Researcher: The antibody, a paired heavy-chain and light-chain Fv, covers a mostly helical face of a DUF732 domain-containing protein from Mycobacteriaceae, along with the loops bordering it. Numbering runs sequentially along each chain, not by an antibody scheme.
Target sequence: MFSRLTTASAIVAAALGSTLALSTGTATASPAQDEQFANILTQLDIPHESPEQAATLGNHICRLLAENGAAGPNPVPVVRGVVTTLTNGGLEKGQAVQVMRASAAIYCPQFGSVMGR
Starting antibody: VH: QVQLVQSGAEVKKPGASVKVSCKASGYTFTDSIMNWVRQAPGQGLEWMGLIDPDDGGTNYAQKLQGRVTMTTDTSTSTAYMELRSLRSDDTAVYYCARRSNRGTNMYWGQGTLVTVSS VL: DIQMTQSPSSLSASVGDRVTITCKASQNIFFFLGWYQQKPGKAPKRLIYSATKRASGVPSRFSGSGSGTEFTLTISNLQPEDFATYYCQQLVDVPYTFGQGTKLEIK

Structure prediction before any mutation:
Amino acid sequence: MFSRLTTASAIVAAALGSTLALSTGTATASPAQDEQFANILTQLDIPHESPEQAATLGNHICRLLAENGAAGPNPVPVVRGVVTTLTNGGLEKGQAVQVMRASAAIYCPQFGSVMGR
Amino acid sequence: QVQLVQSGAEVKKPGASVKVSCKASGYTFTDSIMNWVRQAPGQGLEWMGLIDPDDGGTNYAQKLQGRVTMTTDTSTSTAYMELRSLRSDDTAVYYCARRSNRGTNMYWGQGTLVTVSS
Amino acid sequence: DIQMTQSPSSLSASVGDRVTITCKASQNIFFFLGWYQQKPGKAPKRLIYSATKRASGVPSRFSGSGSGTEFTLTISNLQPEDFATYYCQQLVDVPYTFGQGTKLEIK
Repeated sequence: MFSRLTTASAIVAAALGSTLALSTGTATASPAQDEQFANILTQLDIPHESPEQAATLGNHICRLLAENGAAGPNPVPVVRGVVTTLTNGGLEKGQAVQVMRASAAIYCPQFGSVMGR
Repeated sequence: QVQLVQSGAEVKKPGASVKVSCKASGYTFTDSIMNWVRQAPGQGLEWMGLIDPDDGGTNYAQKLQGRVTMTTDTSTSTAYMELRSLRSDDTAVYYCARRSNRGTNMYWGQGTLVTVSS
Repeated sequence: DIQMTQSPSSLSASVGDRVTITCKASQNIFFFLGWYQQKPGKAPKRLIYSATKRASGVPSRFSGSGSGTEFTLTISNLQPEDFATYYCQQLVDVPYTFGQGTKLEIK
């Protein structure tokens, strides 16, 4: 399974890719990901002044997910808590759910599976 | 229509406690966070804390931690704020406030003056 | 805690004037900012939510702008009923702190 890079090395590298990145706080995405996120904020009617400023929101939401234990055994209360935090800040519930999903998909994909549908 | 009606003014001595009530009507009580805000005479607004009536979860301003308790009674759609070990600098008008379901408006109680004097 | 600093602390203006009030946050609050108007003896009234959106029933002469750490409330064509105290509040993280207020007085 060694010289076959598909599973042995790839399982460790692919499965540990984000883990080996040492999961630092802000995952600075490419300019293209920031543009993608800003376009999503525009579609959701969420104010932002630039793709760079929009990205700070995405990273903030990822921080909320991580710090409140979205990687832990009970992610549903954490996800609901983040939605509540965003709606307390002035978003509609639909906006809050969708911006949280977009943030995870772009900036913290390890939380993508706990967003559900 | 949404209404938040608070209990009447109170005069207290230092060291006492006060419990202010806020009766809500015109919306589903458990759908919105209830905030408590106070304002000392001639001063600005100070956020005290919040309670989620859905699960009873609270968050308090650090300076009030240990002295404040916020509760709800969902059967009467009433929120309560209790402040203990009162000091003269707790003299203020105390407000309850909630955000509208769609987030565009904020509804405030009429305020409750609490005077703490020896 | 996130500190909110308003400027100026007070200002005088005449009916018909255009005035601006500035609010600075000690850290990024994105667009999670509200503006409130309060008249003596009354509860505050929300004017602006999400930094730029007018609350229901608020006249169009009130506008909010900014994001991140610097925010502005602009009142155009000032009316007699606009003489009041104005507060900003951040809504990104507890404690949801207010600015110290800006008193707008008639000149």

Modeller: In the starting model, light-chain Phe30, Phe31 and Phe32 lie against the target. Phe31 covers target Ile46, Pro47, Leu57 and Leu91, while heavy-chain Arg99 reaches the stretch from target Thr87 to Leu91. All of this is computed, not measured: the structures are models, and each verdict on binding reflects how a structure prediction model rated the interface.

Researcher: Start with light-chain N28S plus Y49D. Asn28 hydrogen-bonds to target Thr56, and Tyr49 only grazes target Gly90. What happens to binding in this variant?

Modeller: It likely goes down, so the starting design remains the current lead. Neither new side chain is placed confidently. Serine is shorter than asparagine and may not hold on to Thr56; the contacts say little about Y49D's share.

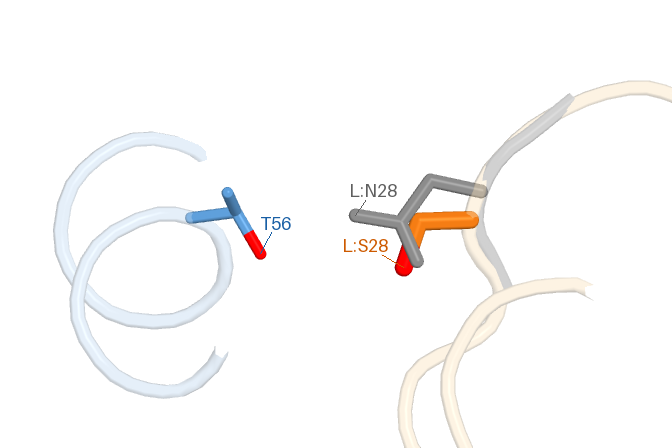
Light-chain N28S laid onto the earlier design's pose, with the old side chain gray, the new one orange and target Thr56 blue. Only one of the repeated predictions is pictured each time, with dashes for its possible hydrogen bonds; the text goes by what most predictions agree on, which may be fewer bonds.

Researcher: Next, light-chain F30W with Y96F. Phe30 packs against target Thr56, Leu57 and His60, and Tyr96 makes slight contact with target Asn88. Is the pair an upgrade over the current lead for binding?

Modeller: No, it's a predicted downgrade, and neither substitution is kept. The model gives no trustworthy position for Trp30 or Phe96. Tryptophan is bulkier than phenylalanine and may crowd that helical patch, though the pairing leaves Y96F's effect unresolved.

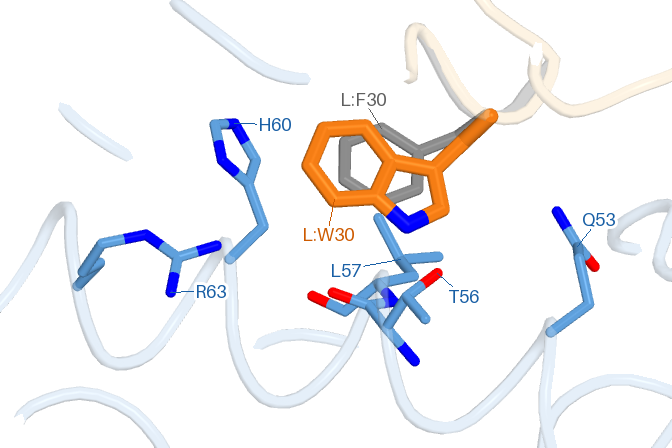
Light-chain F30W laid onto the earlier design's pose, with target Gln53, Thr56, Leu57, His60 and Arg63.

Researcher: Now heavy-chain R99N and light-chain F30Y. Arg99's side chain hydrogen-bonds to the backbone of target Thr87 and Leu91 and packs on Gly90; Phe30 has the contacts just described. Is this variant likely to hurt the interaction?

Modeller: Yes, it likely hurts it, and the current lead stands. The new contacts can't be read with confidence. Asparagine is shorter than arginine and carries no charge, so it may fail to reach the same backbone. F30Y could also contribute.

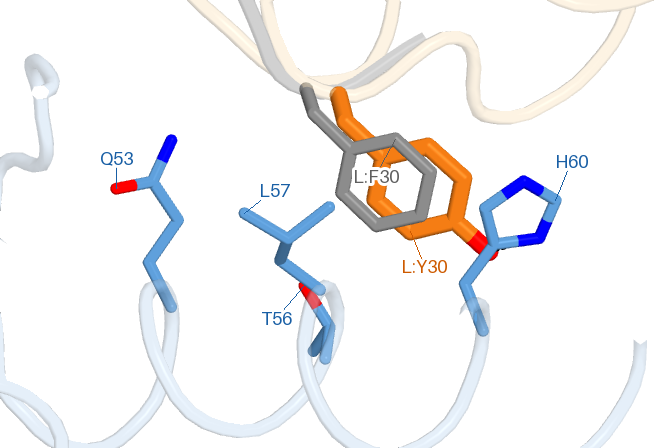
Light-chain F30Y beside target Gln53, Thr56, Leu57 and His60.

Researcher: What about heavy-chain R99K with T104F? Arg99 is as before, and Thr104 has no steady contact with the target. Does the variant gain or lose affinity?

Modeller: It gains affinity, by prediction, and becomes the current lead with both substitutions. Lys99 now touches target Thr87 and Asn88 only lightly, while Phe104 packs on target Gly90, Leu91 and Glu92. That added aromatic surface may outweigh what position 99 gives up, but the two changes were never separated.

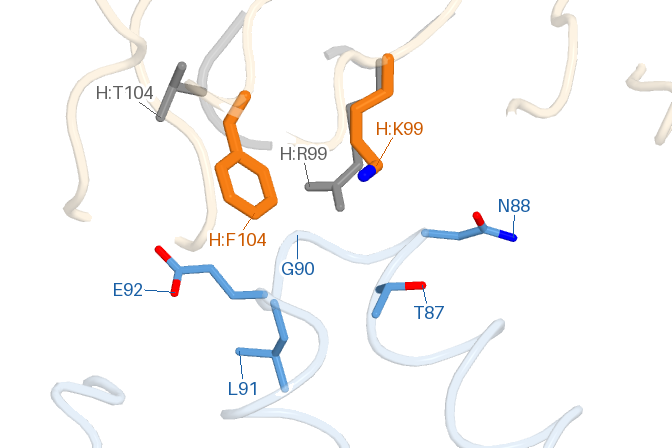
Heavy-chain R99K and T104F, with target Thr87, Asn88, Gly90, Leu91 and Glu92.

Researcher: On that lead, take light-chain F30L plus F31M. Phe30 packs on target Thr56, Leu57 and His60; Phe31 on Ile46, Pro47, Leu57 and Leu91. Upgrade or downgrade?

Modeller: A downgrade, and a large one in the predictions; both are dropped. Neither replacement settles into a reliable pose. Methionine stays hydrophobic but lacks an aromatic ring, which may matter at position 31. This pair can't tell us whether leucine at 30 is tolerable.

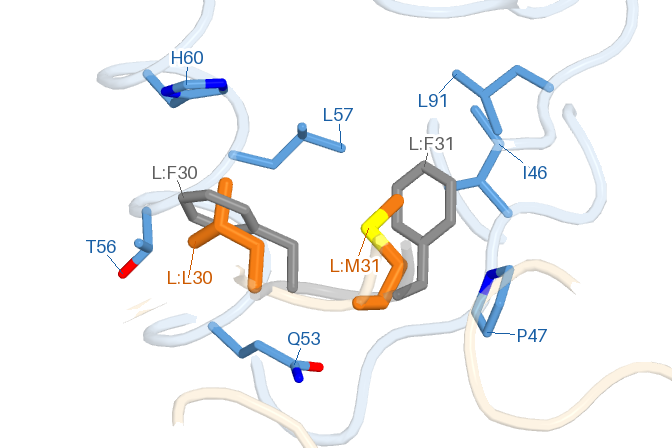
Light-chain F30L and F31M, with target Ile46, Pro47, Gln53, Thr56, Leu57, His60 and Leu91.

Researcher: Then light-chain F30Y with F32W. Phe30's contacts are unchanged, and Phe32 packs on target Leu57, Leu86 and Gly89. What happens to binding?

Modeller: It likely goes down, by a wide margin, leaving the current lead in place. The modelled positions of Tyr30 and Trp32 are too uncertain to interpret. Tryptophan may simply be too large for the space Phe32 fills, but F30Y changed at the same time.

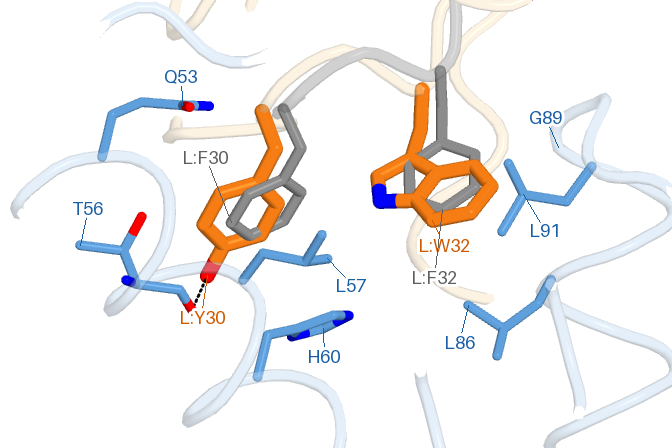
Light-chain F32W and F30Y, with target Gln53, Thr56, Leu57, His60, Leu86, Gly89 and Leu91.

Researcher: Consider three together: heavy-chain N105K, light-chain V92S and light-chain Y96F. Asn105 has no steady target contact, Val92 brushes target His60, and Tyr96 brushes Asn88. Is that an upgrade over the current lead?

Modeller: No, it's a steep predicted downgrade, and none of the three carries forward. No dependable new contacts emerge. The original residues touched so little that their contacts don't explain a drop of this size, and the trio can't be untangled.

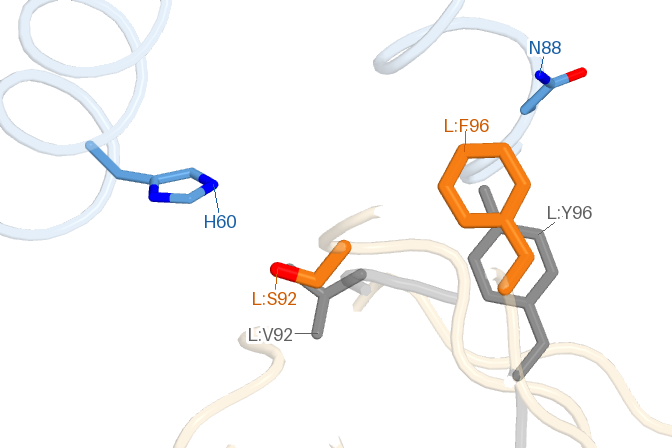
Light-chain V92S and Y96F, with target His60 and Asn88.

Researcher: Light-chain F31Q and F32W come next. Phe31 covers target Ile46, Pro47, Leu57 and Leu91, and Phe32 packs on Leu57, Leu86 and Gly89. Would this pair hurt the interaction?

Modeller: Yes, it likely hurts it badly, so both phenylalanines stay. The new side chains have no confident placement. Glutamine is polar, a plausible mismatch for the largely hydrophobic patch under Phe31, although F32W may be costly too.

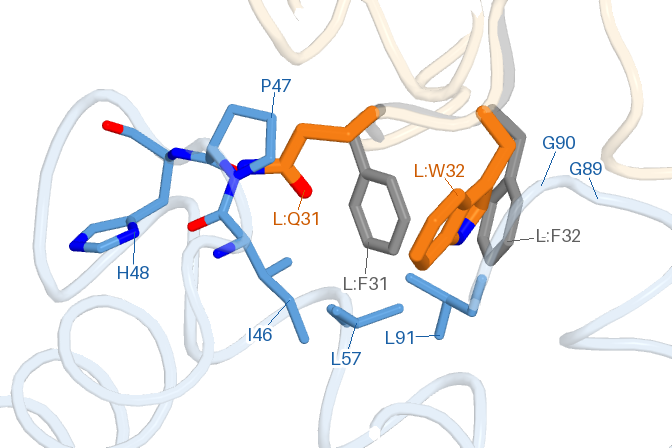
Light-chain F32W and F31Q laid onto the earlier design's pose, with target Ile46, Pro47, His48, Leu57, Gly89, Gly90 and Leu91.

Researcher: Try light-chain Y49R plus A51V. In the current lead Tyr49 packs on target Gly90, and Ala51 makes no steady contact. Does the variant gain or lose affinity?

Modeller: It loses affinity, according to the model, and the lead is unchanged. Arg49 and Val51 can't be placed with confidence. Arginine trades an aromatic ring for a charged chain, which may lose the packing on Gly90; nothing in the contacts clarifies A51V.

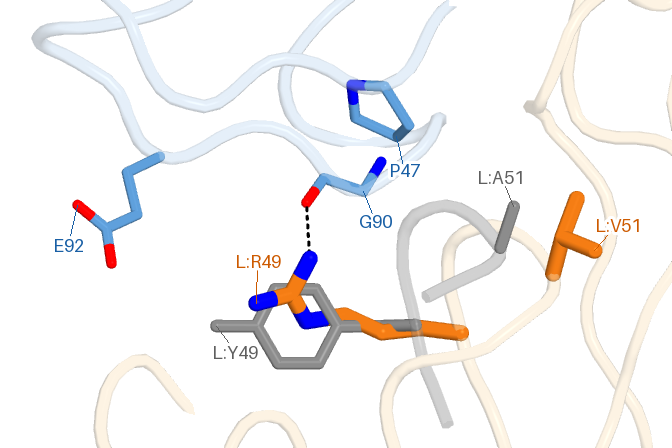
Light-chain Y49R and A51V, with target Pro47, Gly90 and Glu92.

Researcher: Another triple: heavy-chain G57V, heavy-chain R102Y and light-chain Y96F. Gly57 and Arg102 have no steady target contact, and Tyr96 only brushes target Asn88. Upgrade or downgrade for binding?

Modeller: An upgrade, and a large one by prediction; all three join the current lead. Val57 packs on target Arg80 and Thr84, Phe96 on Thr85 and Asn88, and Tyr102 lightly meets Glu92. The pose also shifts: heavy-chain Ile33 now packs on target Thr87 and Asn88, and heavy-chain Asn35 hydrogen-bonds to Asn88. In exchange, light-chain Ser50 and Lys53 lose hydrogen bonds to the backbone of target Gly90 and Asp45. The broader packing may explain the gain, but no single substitution can claim it.

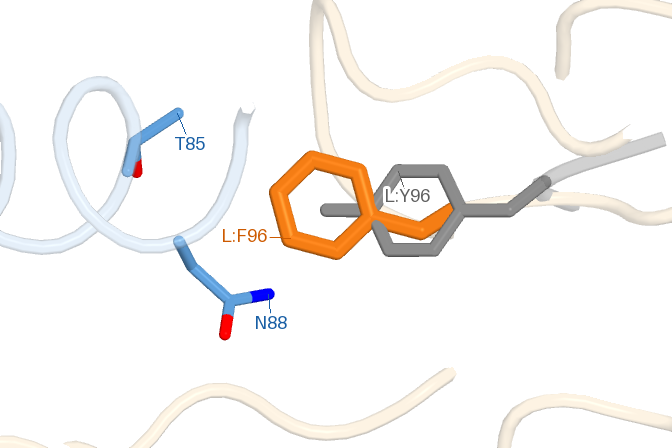
Light-chain Y96F, with target Thr85 and Asn88.

Researcher: From there, light-chain F31N, Y49R and F96V. Phe31 packs on target Ile46, Pro47 and Leu91, Tyr49 grazes Gly90, and Phe96 packs on Thr85 and Asn88. What happens to binding?

Modeller: It likely goes down sharply, and all three are rejected. The replacements' contacts remain unresolved. Polar asparagine is a doubtful partner for the hydrophobic side chains beneath position 31, but the other two substitutions may share the blame.

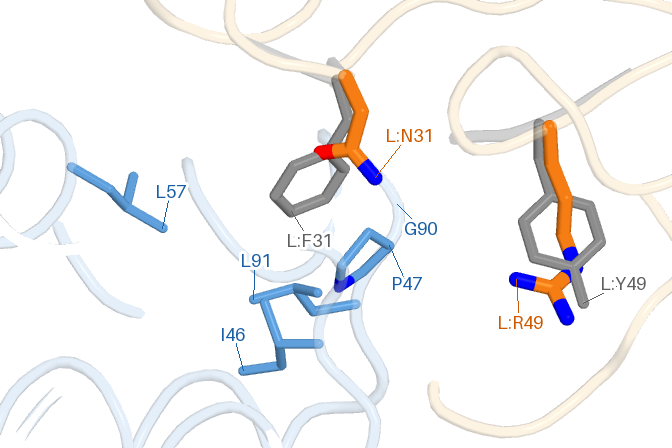
Light-chain F31N and Y49R laid onto the earlier design's pose, with target Ile46, Pro47, Leu57, Gly90 and Leu91.

Researcher: Heavy-chain N35W with Y102W, then. Asn35 hydrogen-bonds to target Asn88, while Tyr102 has only a light touch on Glu92. Is it an upgrade over the current lead?

Modeller: No, it's a marked downgrade in the predictions, and the lead keeps Asn35 and Tyr102. Neither tryptophan has a pose worth reading. Tryptophan is much larger than asparagine and may not fit where Asn35 meets Asn88; Y102W's part is unknown.

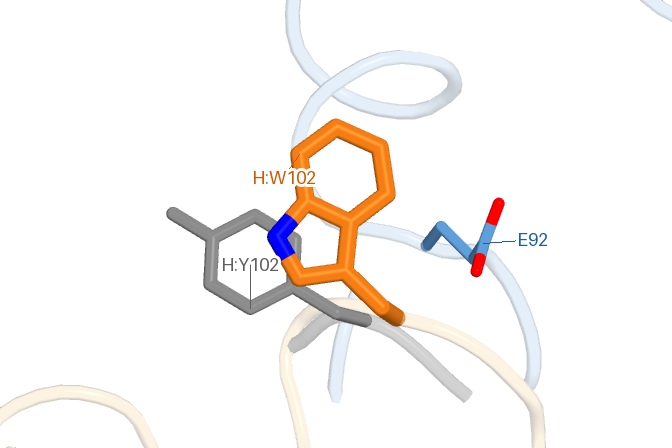
Heavy-chain Y102W laid onto the earlier design's pose, with target Glu92.

Researcher: Now heavy-chain D52E and light-chain F30L. Asp52 hydrogen-bonds to target Thr84, and Phe30 packs on Thr56, Leu57 and His60. Is this likely to hurt the interaction?

Modeller: No, it should actually help, and both substitutions enter the current lead. Glu52 keeps the predicted hydrogen bond to Thr84 and adds a salt bridge with target Lys93. Leu30 still packs on Thr56 and Leu57 but not His60, which instead gains a hydrogen bond from the backbone of light-chain Val92. Heavy-chain Lys99 no longer packs on Asn88. The opposite charges of Glu52 and Lys93 offer a likely reason, though F30L arrived alongside.

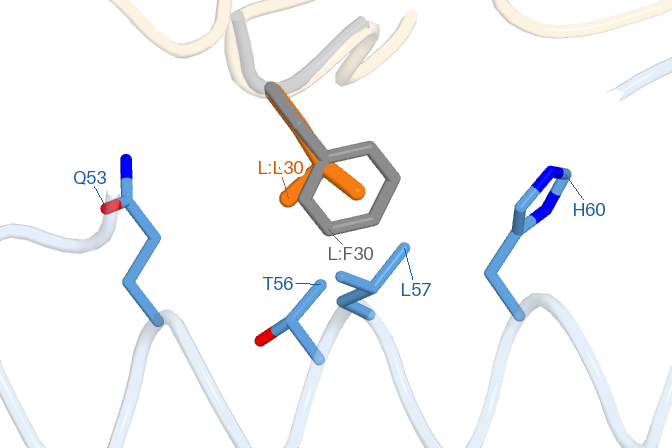
Light-chain F30L, with target Gln53, Thr56, Leu57 and His60.

Researcher: Next, heavy-chain G103Y with light-chain F31L and V92L. Gly103's backbone hydrogen-bonds to target Glu92, Phe31 packs on Ile46, Pro47 and Leu91, and Val92 packs on His60 as well as bonding to it through its backbone. Gain or loss of affinity?

Modeller: It loses affinity, heavily so in the model, and nothing is carried forward. The new residues lack confident positions. Leucine is hydrophobic but not aromatic, so it may not replace Phe31's ring; the other two changes could matter as much.

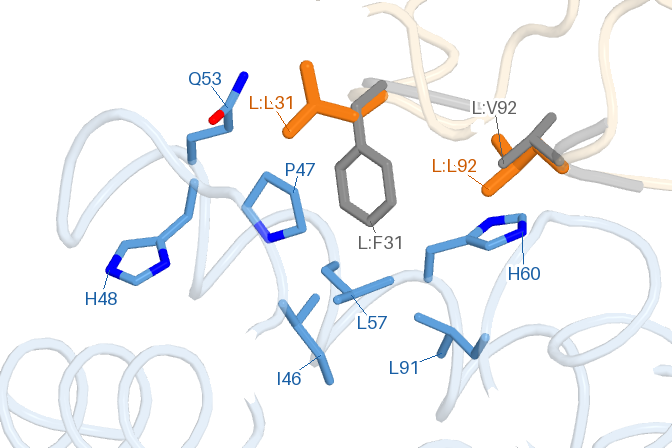
Light-chain F31L and V92L, with target Ile46, Pro47, His48, Gln53, Leu57, His60 and Leu91.

Researcher: Heavy-chain N101D and light-chain L91F? Asn101 packs on target Lys93 and shares a backbone-to-backbone hydrogen bond with it; light-chain Leu91 packs on target Gly89. Upgrade or downgrade?

Modeller: A downgrade, predicted to be severe, so the current lead holds. Neither new side chain is modelled reliably. An acid near Lys93 sounds favorable on charge alone, so the bulk of Phe91 beside Gly89 is one possible culprit, not an established one.

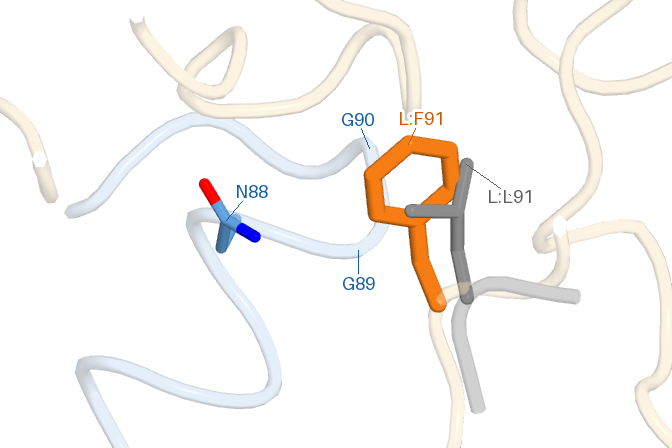
Light-chain L91F laid onto the earlier design's pose, with target Asn88, Gly89 and Gly90.

Researcher: Take heavy-chain K99W and Y102K with light-chain D93Q. Lys99's side chain now hydrogen-bonds to the backbone of target Thr87 and Leu91 and packs on Gly90. Tyr102 skims Glu92, and Asp93 skims His60, Leu64 and Thr85. What happens to binding?

Modeller: It likely goes down a long way, and all three are discarded. Their new contacts are too uncertain to describe. Tryptophan lacks lysine's positive charge and slim, flexible chain, which may cost the hold on that backbone, with the other two changes as confounders.

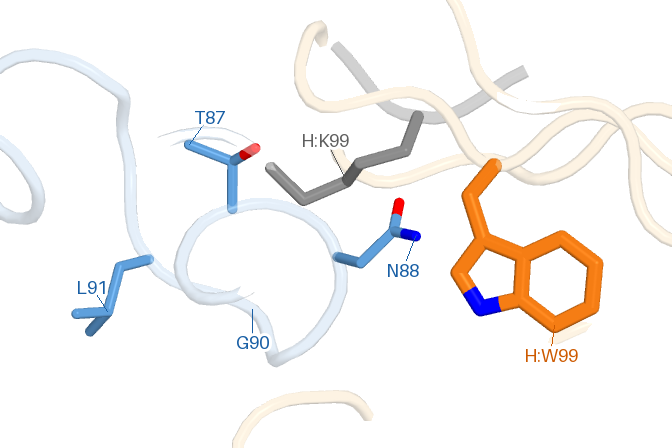
Heavy-chain K99W, with target Thr87, Asn88, Gly90 and Leu91.

Researcher: And heavy-chain N35E, L50R and S100E? Asn35 hydrogen-bonds to target Asn88, Leu50 packs on Thr84 and Asn88, and Ser100 barely reaches Thr87. Is this an upgrade over the current lead?

Modeller: No, it's a drastic predicted downgrade, and the lead is unchanged. None of the three has a dependable pose. Each puts a charge where an uncharged side chain sat, which may suit this close contact poorly, but their effects can't be divided.

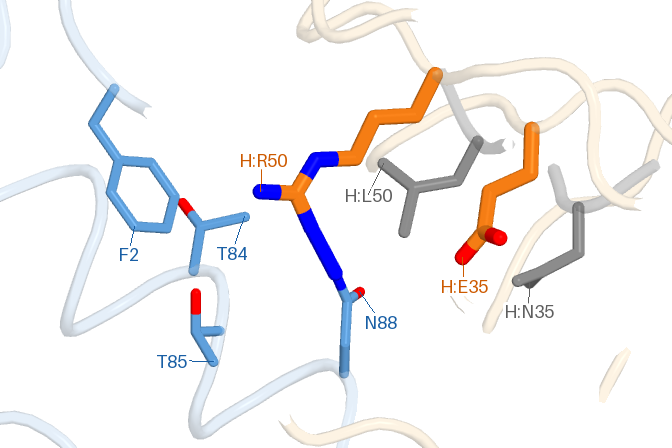
Heavy-chain L50R and N35E, with target Phe2, Thr84, Thr85 and Asn88.

Researcher: Which design finishes ahead?

Modeller: The one that took up D52E and F30L. It carries heavy-chain D52E, G57V, R99K, R102Y and T104F, plus light-chain F30L and Y96F, and is predicted to bind far better than the start. Whether it really binds is unknown.
Final antibody: VH: QVQLVQSGAEVKKPGASVKVSCKASGYTFTDSIMNWVRQAPGQGLEWMGLIEPDDGVTNYAQKLQGRVTMTTDTSTSTAYMELRSLRSDDTAVYYCARKSNYGFNMYWGQGTLVTVSS VL: DIQMTQSPSSLSASVGDRVTITCKASQNILFFLGWYQQKPGKAPKRLIYSATKRASGVPSRFSGSGSGTEFTLTISNLQPEDFATYYCQQLVDVPFTFGQGTKLEIK

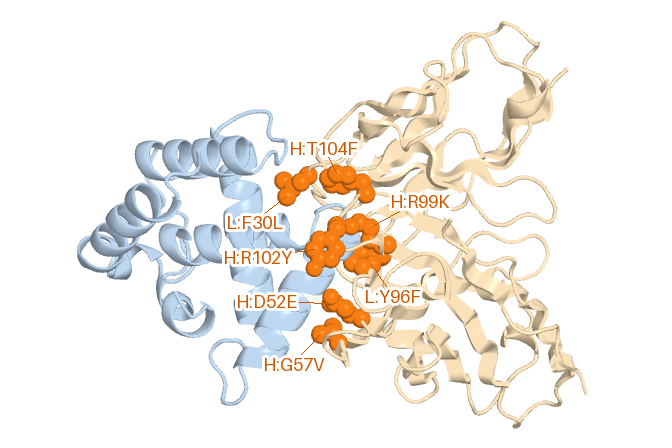
The whole final complex, with the target pale blue, the binder pale orange and the side chains that differ from the start as orange spheres.

Researcher: So what does this target want from a binder?

Modeller: The predictions favor an aromatic side chain at light-chain 31, over target Ile46, Pro47 and Leu91: methionine, glutamine, asparagine and leucine all appear only in losing variants. Phenylalanine also looks best kept at light-chain 32, where tryptophan fails in two combinations. Light-chain 30 accepts leucine in the final design, while tryptophan and tyrosine occur only in losing ones.

On the heavy chain, position 99 favors a long, positively charged residue reaching the backbone of Thr87 and Leu91. Phe104 adds packing on Gly90, Leu91 and Glu92. Acids at 52, 54 and 55 suit target Lys93, and Val57 packs on Arg80 and Thr84. Ile33, Asn35 and Leu50 gather around Asn88, where large or charged replacements at 35 and a charge at 50 fare badly in combination. Asn101 and Gly103 contribute through their backbones, so changes there warrant caution.

Light-chain Phe96 is less certain: it packs on Thr85 and Asn88 in the final design, yet the same substitution sits in two losing variants. What to avoid is clearer: polar side chains over the hydrophobic patch, extra bulk beside Gly89, and charge in place of light-chain Tyr49. Since every variant combined substitutions, these remain leanings, and single changes would be the way to test them.